User: The target is glutathione transferase from Eubrachyura.

Target sequence: MPEYKLTYFNGRGMGELIRWIFLYGKIPFTQERVELSEWPERKKATLGGKLPTLEVDGELLLQSSAIGRYLATKAGLVPQCSWRAAQCDALVDTFKDVLFALFDIV

Starting minibinder sequence: SLMFYRLQAAAFIQMAKDIKALKNGKEVYDDDEETEKDLKKYLKIIERIEKKSKTPEEFYKGFLEELEKV

Computed backbone of the complex, before any changes:
């Protein structure tokens, strides 16, 4: 089993989805919660300049959606049928559009 | 398994509630103990919507209703 380390802000957001995947899938991991006051300095040393990042046996995976999909696939939480998986992705993306519209997030 | 989809939907409801609370000047607590409590809480909301839904369209409408309660 790979060693996983999640780095994200000390908050929920998309980091919480990743934490939920770890927890539901019973996948052991460590995490670092970065305070907003630390971020300007930590950003300079962060590949891609954004959080979250996931270390997998020392190698980095970026982008919250990619991290989530990787872990969910490994834990058997994604439909094996590509058509069903695509239908689920479309619904989720539609929900994301609605959330952004409701809270005026651009 | 449809669990990844359900977790994503739950996370969107959770984010909507947090955004609303922050805009109203409330504190939003978060730690590892709250992570497990929140998982159970928000999955229960998604399960409730699913039980009332026979089609994806009905689920979409139920999801929108939950967001509006925020």
């Amino acid at each position: 089993m790979p060693e996983y380390k999640l780095t994200y802000f000390n908050g929920r957001g998309m980091g919480e989805l990743i934490r939920w995947i770890f927890l539901y899938g019973k996948i052991p991991f460590t995490q670092e919660r970065v305070e907003l006051s630390e971020w300007p300095e930590r950003k300079k040393a962060t590949l891609g300049g954004k959080l979250p990042t996931l270390e997998v046996d020392g190698e980095l995976l970026l982008q919250s959606s990619a991290i989530g999909r990787y872990l969910a696939t490994k834990a058997g939480l994604v439909p094996q049928c590509s058509w069903r998986a695509a239908q689920c992705d479309a619904l989720v993306d539609t929900f994301k559009d609605v959330l952004f519209a409701l809270f005026d997030i651009v | 398994s449809l669990m990844f989809y359900r977790l994503q939907a739950a996370a969107f409801i959770q984010m909507a509630k947090d955004i609303k609370a922050l805009k109203n000047g409330k504190e939003v607590y978060d730690d590892d103990e709250e992570t497990e409590k929140d998982l159970k809480k928000y999955l229960k909301i998604i399960e409730r919507i699913e039980k009332k839904s026979k089609t994806p369209e009905e689920f979409y409408k139920g999801f929108l209703e939950e967001l509006e309660k925020v």

All structures and binding changes here are computed predictions, not measurements.

What does the binder swap Leu64→Ile do to the strength of the complex?

Reply: Nothing notable is predicted. In the binder's third helix, either side chain rests against target Val98, so this hydrophobic contact seems to accept both branching patterns. The starting design remains the template.

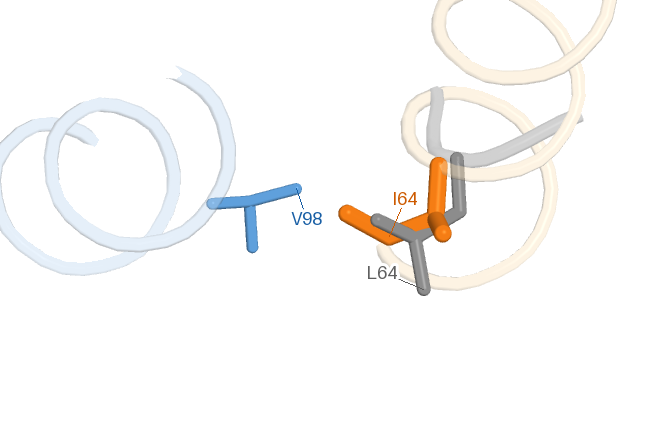
Leu64→Ile beside target Val98, with the old side chain in gray, the new one in orange and the target in blue. The close-ups each come from a single predicted structure, whose polar contacts are dashed; only those that persist from model to model count as bonds in the text.

User: Give me a call on Tyr60→Trp: keep, cut, or indifferent?

Reply: Indifferent; predicted binding is flat, so the template keeps tyrosine. Both rings reach from the third helix to target Thr94, Phe95 and Val98, and the larger one finds no additional partner.

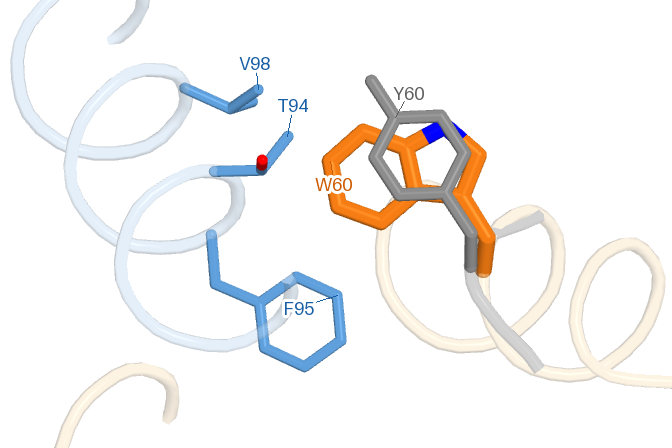
Tyr60→Trp with target Thr94, Phe95 and Val98.

User: Should I prioritize Phe4→Val when choosing which binders to make?

Reply: No, deprioritize it; predicted binding falls sharply. Phe4, early in the first helix, nestles among target Ile21, Gly68, Arg69, Ala72, Leu77 and Val78. Valine retains the backbone hydrogen bond to target Leu77 but reaches only that residue and Ala72. It probably leaves much of this largely nonpolar pocket empty.

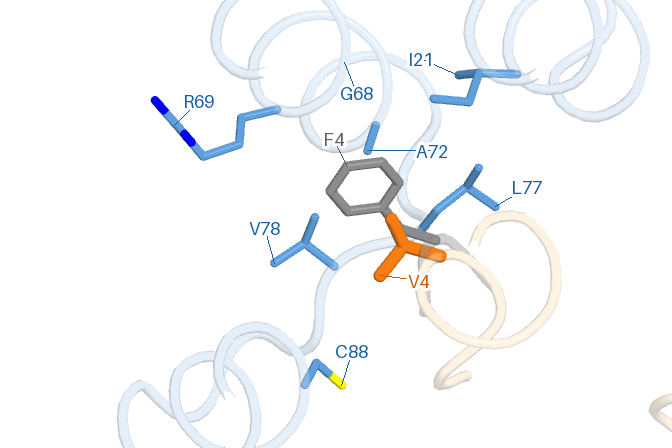
Phe4→Val with target Ile21, Gly68, Arg69, Ala72, Leu77 and Val78.

User: How does Tyr29→Gln affect the complex?

Reply: Its modelled strength hardly changes, and Tyr29 stays. This binder loop residue makes a backbone hydrogen bond to target Arg12 in both versions, which may be why the side chain matters little.

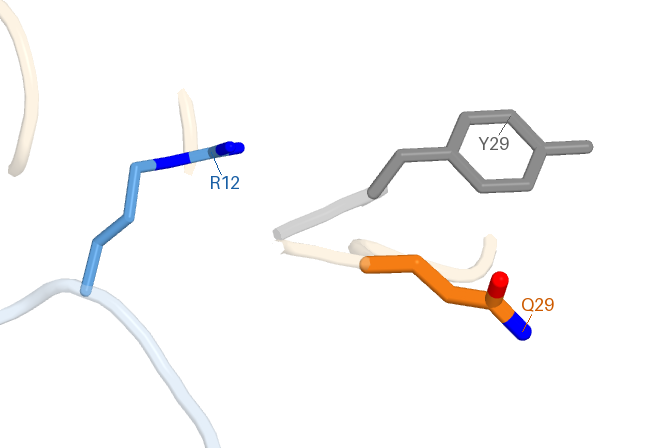
Tyr29→Gln with target Arg12.

User: Is Leu39→Phe one to keep or cut?

Reply: Cut; predicted binding worsens. Leu39, in the second helix, lies against target Trp20 and Leu23. Phenylalanine still meets Trp20 but trades Leu23 for target Tyr24. The flat, bulkier ring may fit this patch less well than leucine, although both are hydrophobic.

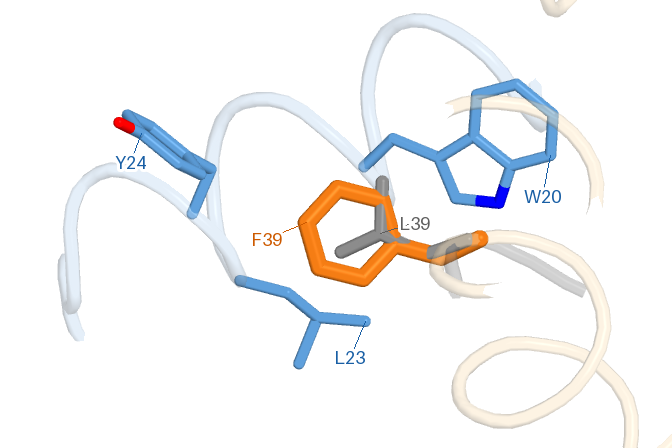
Leu39→Phe with target Trp20, Leu23 and Tyr24.

User: Does Lys20→Tyr deserve priority?

Reply: Not particularly; computed binding is about the same. Neither residue at this first-helix position makes a lasting contact with the target, and the template keeps lysine.

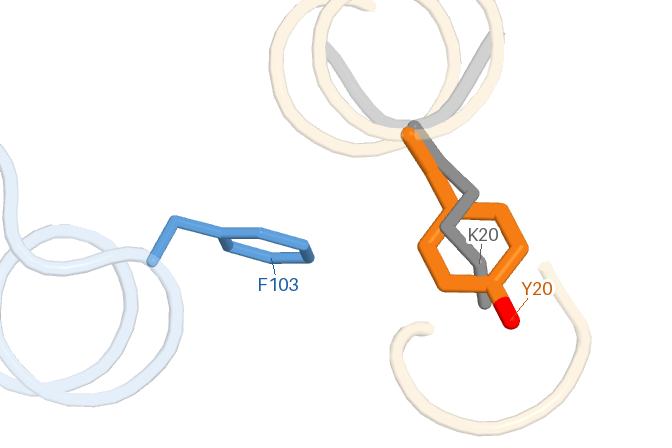
Lys20→Tyr with target Phe103.

User: What does Asp30→Ser do to the strength of the complex?

Reply: It is predicted to strengthen it, and this variant becomes the template. In the binder's loop, Asp30 forms salt bridges with target Arg12, Arg19 and Arg33, but also sits near the negative charge of target Glu16. Serine gives up those bridges, stays against Arg12 and makes a backbone hydrogen bond to Arg33. Binder Thr35 also gains a hydrogen bond to target Glu16. Relief of the like-charge repulsion plausibly outweighs the lost bridges.

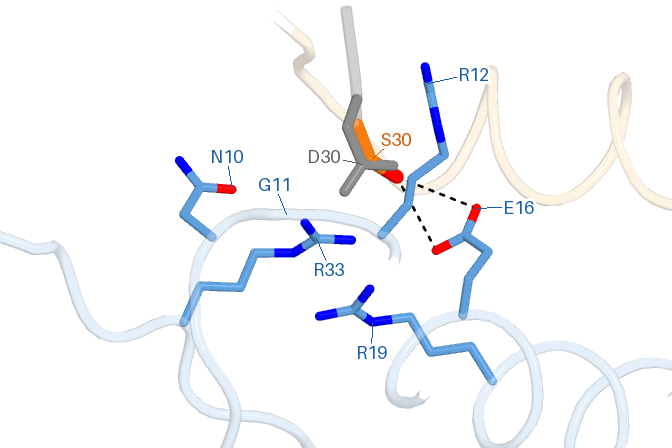
Asp30→Ser with target Arg12, Glu16, Arg19 and Arg33.

User: What is your call on Gln14→Leu?

Reply: Indifferent; expected binding is level, so glutamine stays. Both residues touch target Arg12 and Trp20 from the first helix, and leucine adds target Glu16. Nearby, binder Ser30 gains a hydrogen bond to target Arg19 while binder Tyr29 loses its bond to Arg12, changes that may offset each other.

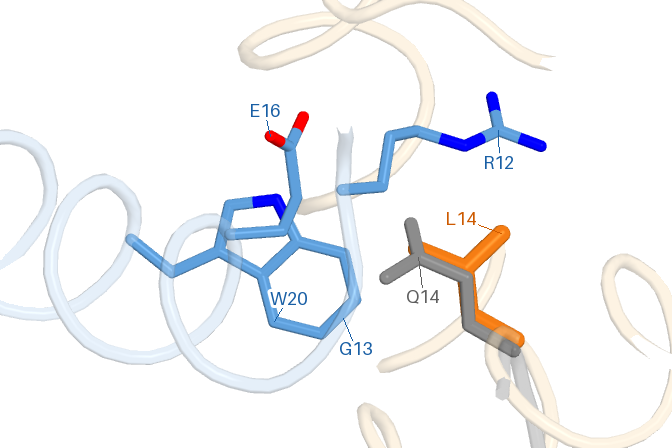
Gln14→Leu with target Arg12, Glu16 and Trp20.

User: Should Ala9→Asn be high on my list?

Reply: Yes; predicted binding rises greatly, and Asn9 joins Ser30 in the template. This first-helix position touches target Phe95 before and after the swap. The differences lie elsewhere: binder Leu2, Ile13 and Thr35 gain contacts with target Cys88, Phe95 and Arg19, respectively, while binder Leu7, Phe12 and Gln14 ease away from target Ile21, Val92 and Trp20. The helix may settle differently, but the contacts do not explain so large a gain.

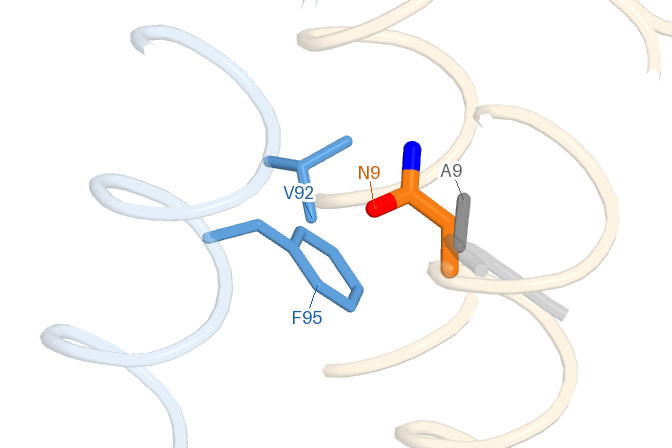
Ala9→Asn with target Val92 and Phe95.

User: What happens to the complex with Phe63→Pro?

Reply: It weakens in the prediction, so Phe63 stays. Both residues meet target Phe95 from the third helix. Proline, however, has no aromatic face and cannot donate a helical backbone hydrogen bond, so it may unsettle the helix even while the contact persists.

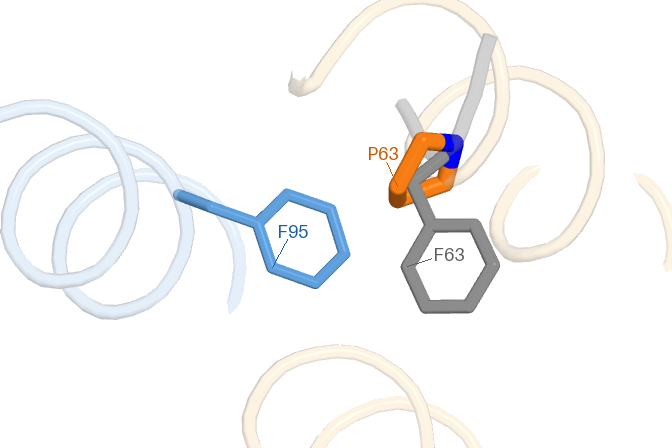
Phe63→Pro with target Phe95.

User: Keep, cut, or indifferent on Phe4→Tyr?

Reply: Indifferent; modelled binding holds steady, and the template keeps phenylalanine. Tyrosine reaches all the same pocket residues and preserves the backbone hydrogen bond with target Leu77. Together with the valine variant, this suggests that the pocket needs a large ring and can accommodate an added hydroxyl.

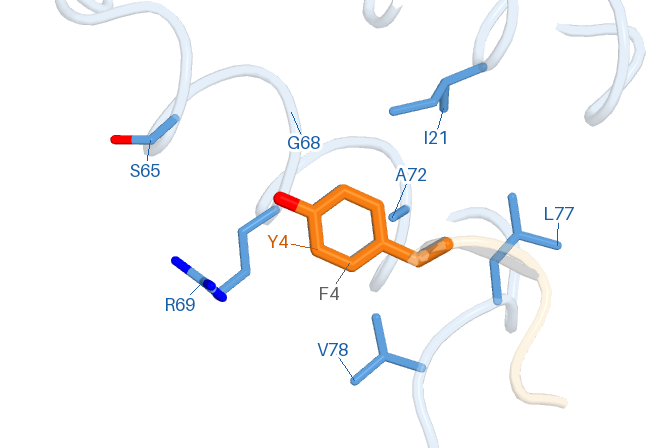
Phe4→Tyr with target Ile21, Gly68, Arg69, Ala72, Leu77 and Val78.

User: Would you prioritize Asp18→Trp?

Reply: No; predicted binding falls. Asp18, in the first helix, forms a salt bridge with target Arg12. Tryptophan lies against target Arg12 and Gly13 but offers no negative charge, and binder Ile19 loses touch with target Phe103. Unlike the aspartate formerly at binder position 30, Asp18 has no close like charge on the target, so its bridge probably comes at less cost.

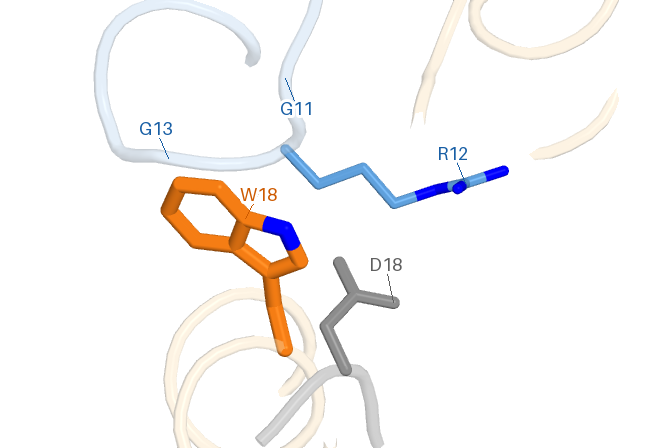
Asp18→Trp with target Gly11, Arg12 and Gly13.

User: How does Met15→Gln change the strength of the complex?

Reply: It is expected to weaken it, so the swap is dropped. Met15 extends from the first helix to target Met14, whereas glutamine only grazes target Gly13 and Leu99. The two are similar in length, but a polar amide seems a poor substitute in this nonpolar contact.

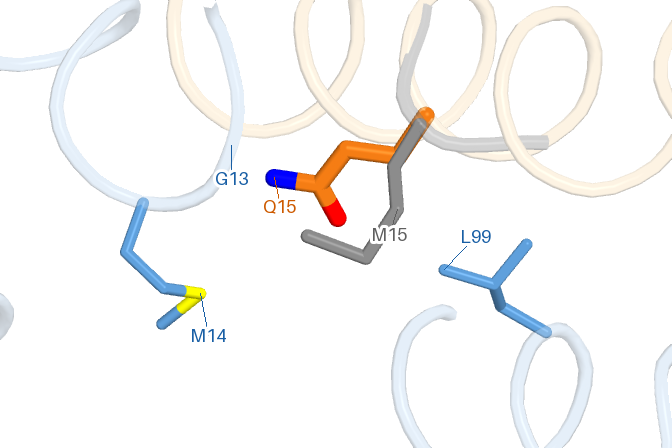
Met15→Gln with target Gly13, Met14 and Leu99.

User: Where do you come down on Tyr5→Arg?

Reply: Cut; predicted binding is far worse. In the template, Tyr5 of the first helix lies against target Pro79, Cys88, Asp89 and Val92. Arginine keeps Cys88 and Val92 and adds target Leu91, but loses Pro79 and Asp89, forming no salt bridge with the latter. Binder Leu2 also loses its hold on target Pro79 and Cys88. A flexible, charged side chain probably suits this mostly nonpolar patch much less than a ring does.

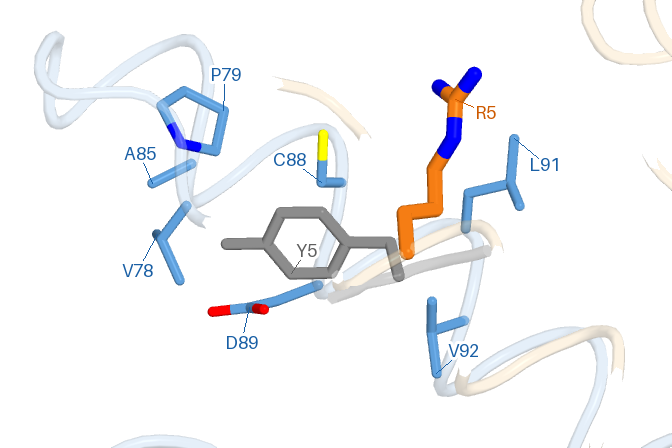
Tyr5→Arg with target Pro79, Cys88, Asp89, Leu91 and Val92.

User: Is there a reason to prioritize Leu2→Tyr?

Reply: No particular reason; predicted binding is essentially unchanged, and leucine stays. From the binder's opening loop, either residue touches target Pro79 and Cys88, so there appears to be room for a ring but no reward for it.

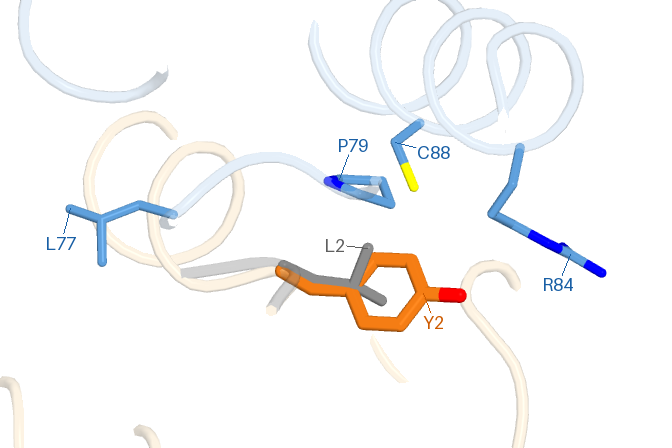
Leu2→Tyr with target Leu77, Pro79, Arg84 and Cys88.

User: What does Pro56→Glu do to the complex?

Reply: Nothing notable to its computed strength, so the template stands. Pro56, in the third helix, just brushes target Leu91, and glutamate brushes target Cys88 and Leu91. The position seems too peripheral for this swap to matter.

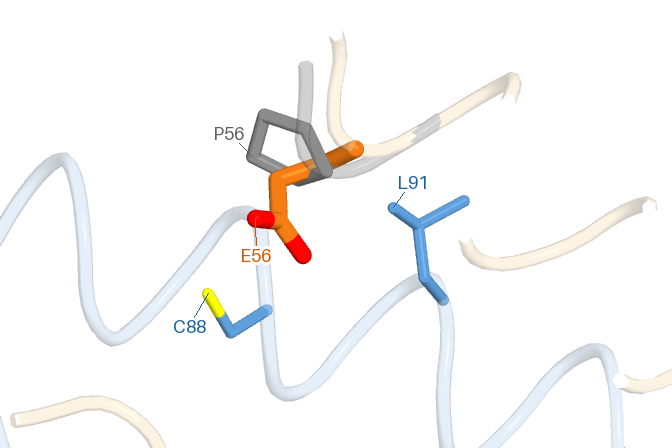
Pro56→Glu with target Cys88 and Leu91.

User: Give me a call on Leu67→Ala.

Reply: Indifferent; predicted binding is flat, and leucine is retained. Leu67, late in the third helix, touches target Phe95, Leu99 and Leu102, and alanine loses only Leu102. That contact may be dispensable, or offset by gains such as a salt bridge between binder Lys23 and target Asp104.

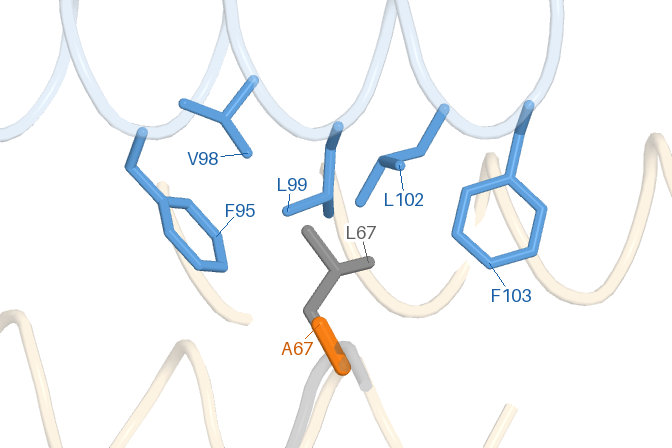
Leu67→Ala with target Phe95, Leu99 and Leu102.

User: Should I prioritize Leu7→Ile?

Reply: No; predicted binding drops steeply. Leu7, in the first helix, lightly skims target Leu17, Trp20, Ile21 and Tyr24. Isoleucine sits more firmly against the last three, while binder Leu2, Ala10 and Ile13 lose contact with target Cys88, Trp20 and Phe95, respectively. Branching next to the backbone might shift the helix, but the contacts alone do not account for the size of the drop.

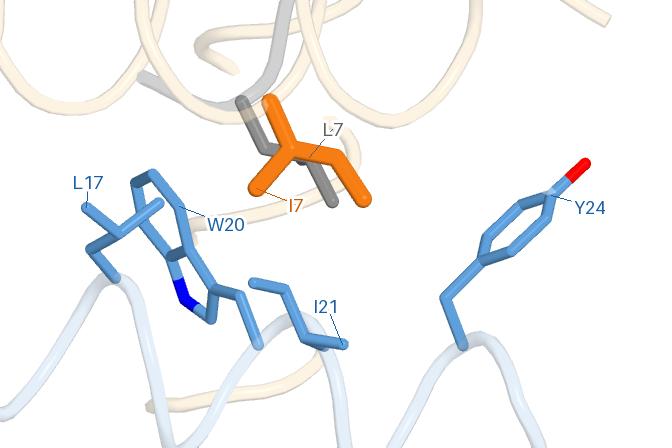
Leu7→Ile with target Leu17, Trp20, Ile21 and Tyr24.

User: Which design comes out best overall?

Reply: The template carrying Asp30→Ser and Ala9→Asn. It is predicted to bind far better than the starting design, and its interface is modelled with confidence.

Final sequence: SLMFYRLQNAAFIQMAKDIKALKNGKEVYSDDEETEKDLKKYLKIIERIEKKSKTPEEFYKGFLEELEKV

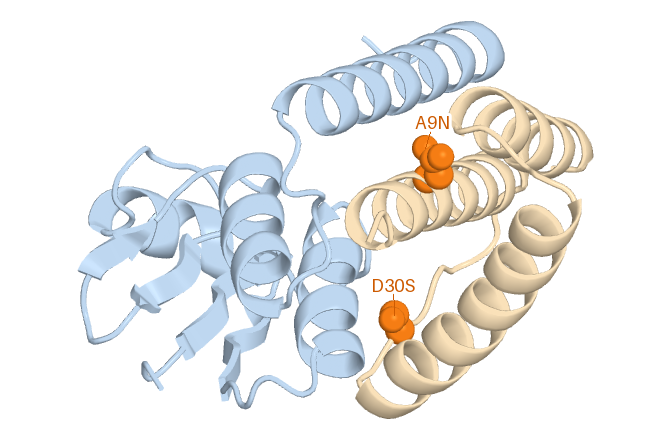
The whole final complex, with the target in pale blue, the binder in pale orange and the side chains from Ala9→Asn and Asp30→Ser as orange spheres.

User: What does this target want from a binder?

Reply: The predictions favor a closely fitted first helix. That means an aromatic ring at binder position 4, either phenylalanine or tyrosine, for the pocket around target Ile21, Ala72 and Leu77. They also favor binder Tyr5 against target Pro79 and Cys88, leucine at position 7, and methionine at position 15 against target Met14. Asparagine is strongly preferred to alanine at position 9, for reasons that remain unclear.

Around target Arg12, the placement of charge seems to count for more than the number of salt bridges. The predictions favor aspartate at binder position 18, but neutral serine at position 30, where an acid sits close to target Glu16.

In the supporting helices, they favor binder Leu39 against target Trp20 and Leu23, and binder Phe63 against target Phe95. Binder positions 2, 14, 20, 29, 56, 60, 64 and 67 each tolerate the one swap tried, without clear benefit.

The binder changes to avoid, on these predictions, are a small side chain at 4, arginine at 5 and isoleucine at 7 above all, followed by a polar amide at 15, a bulky ring at 18 or 39, and proline at 63.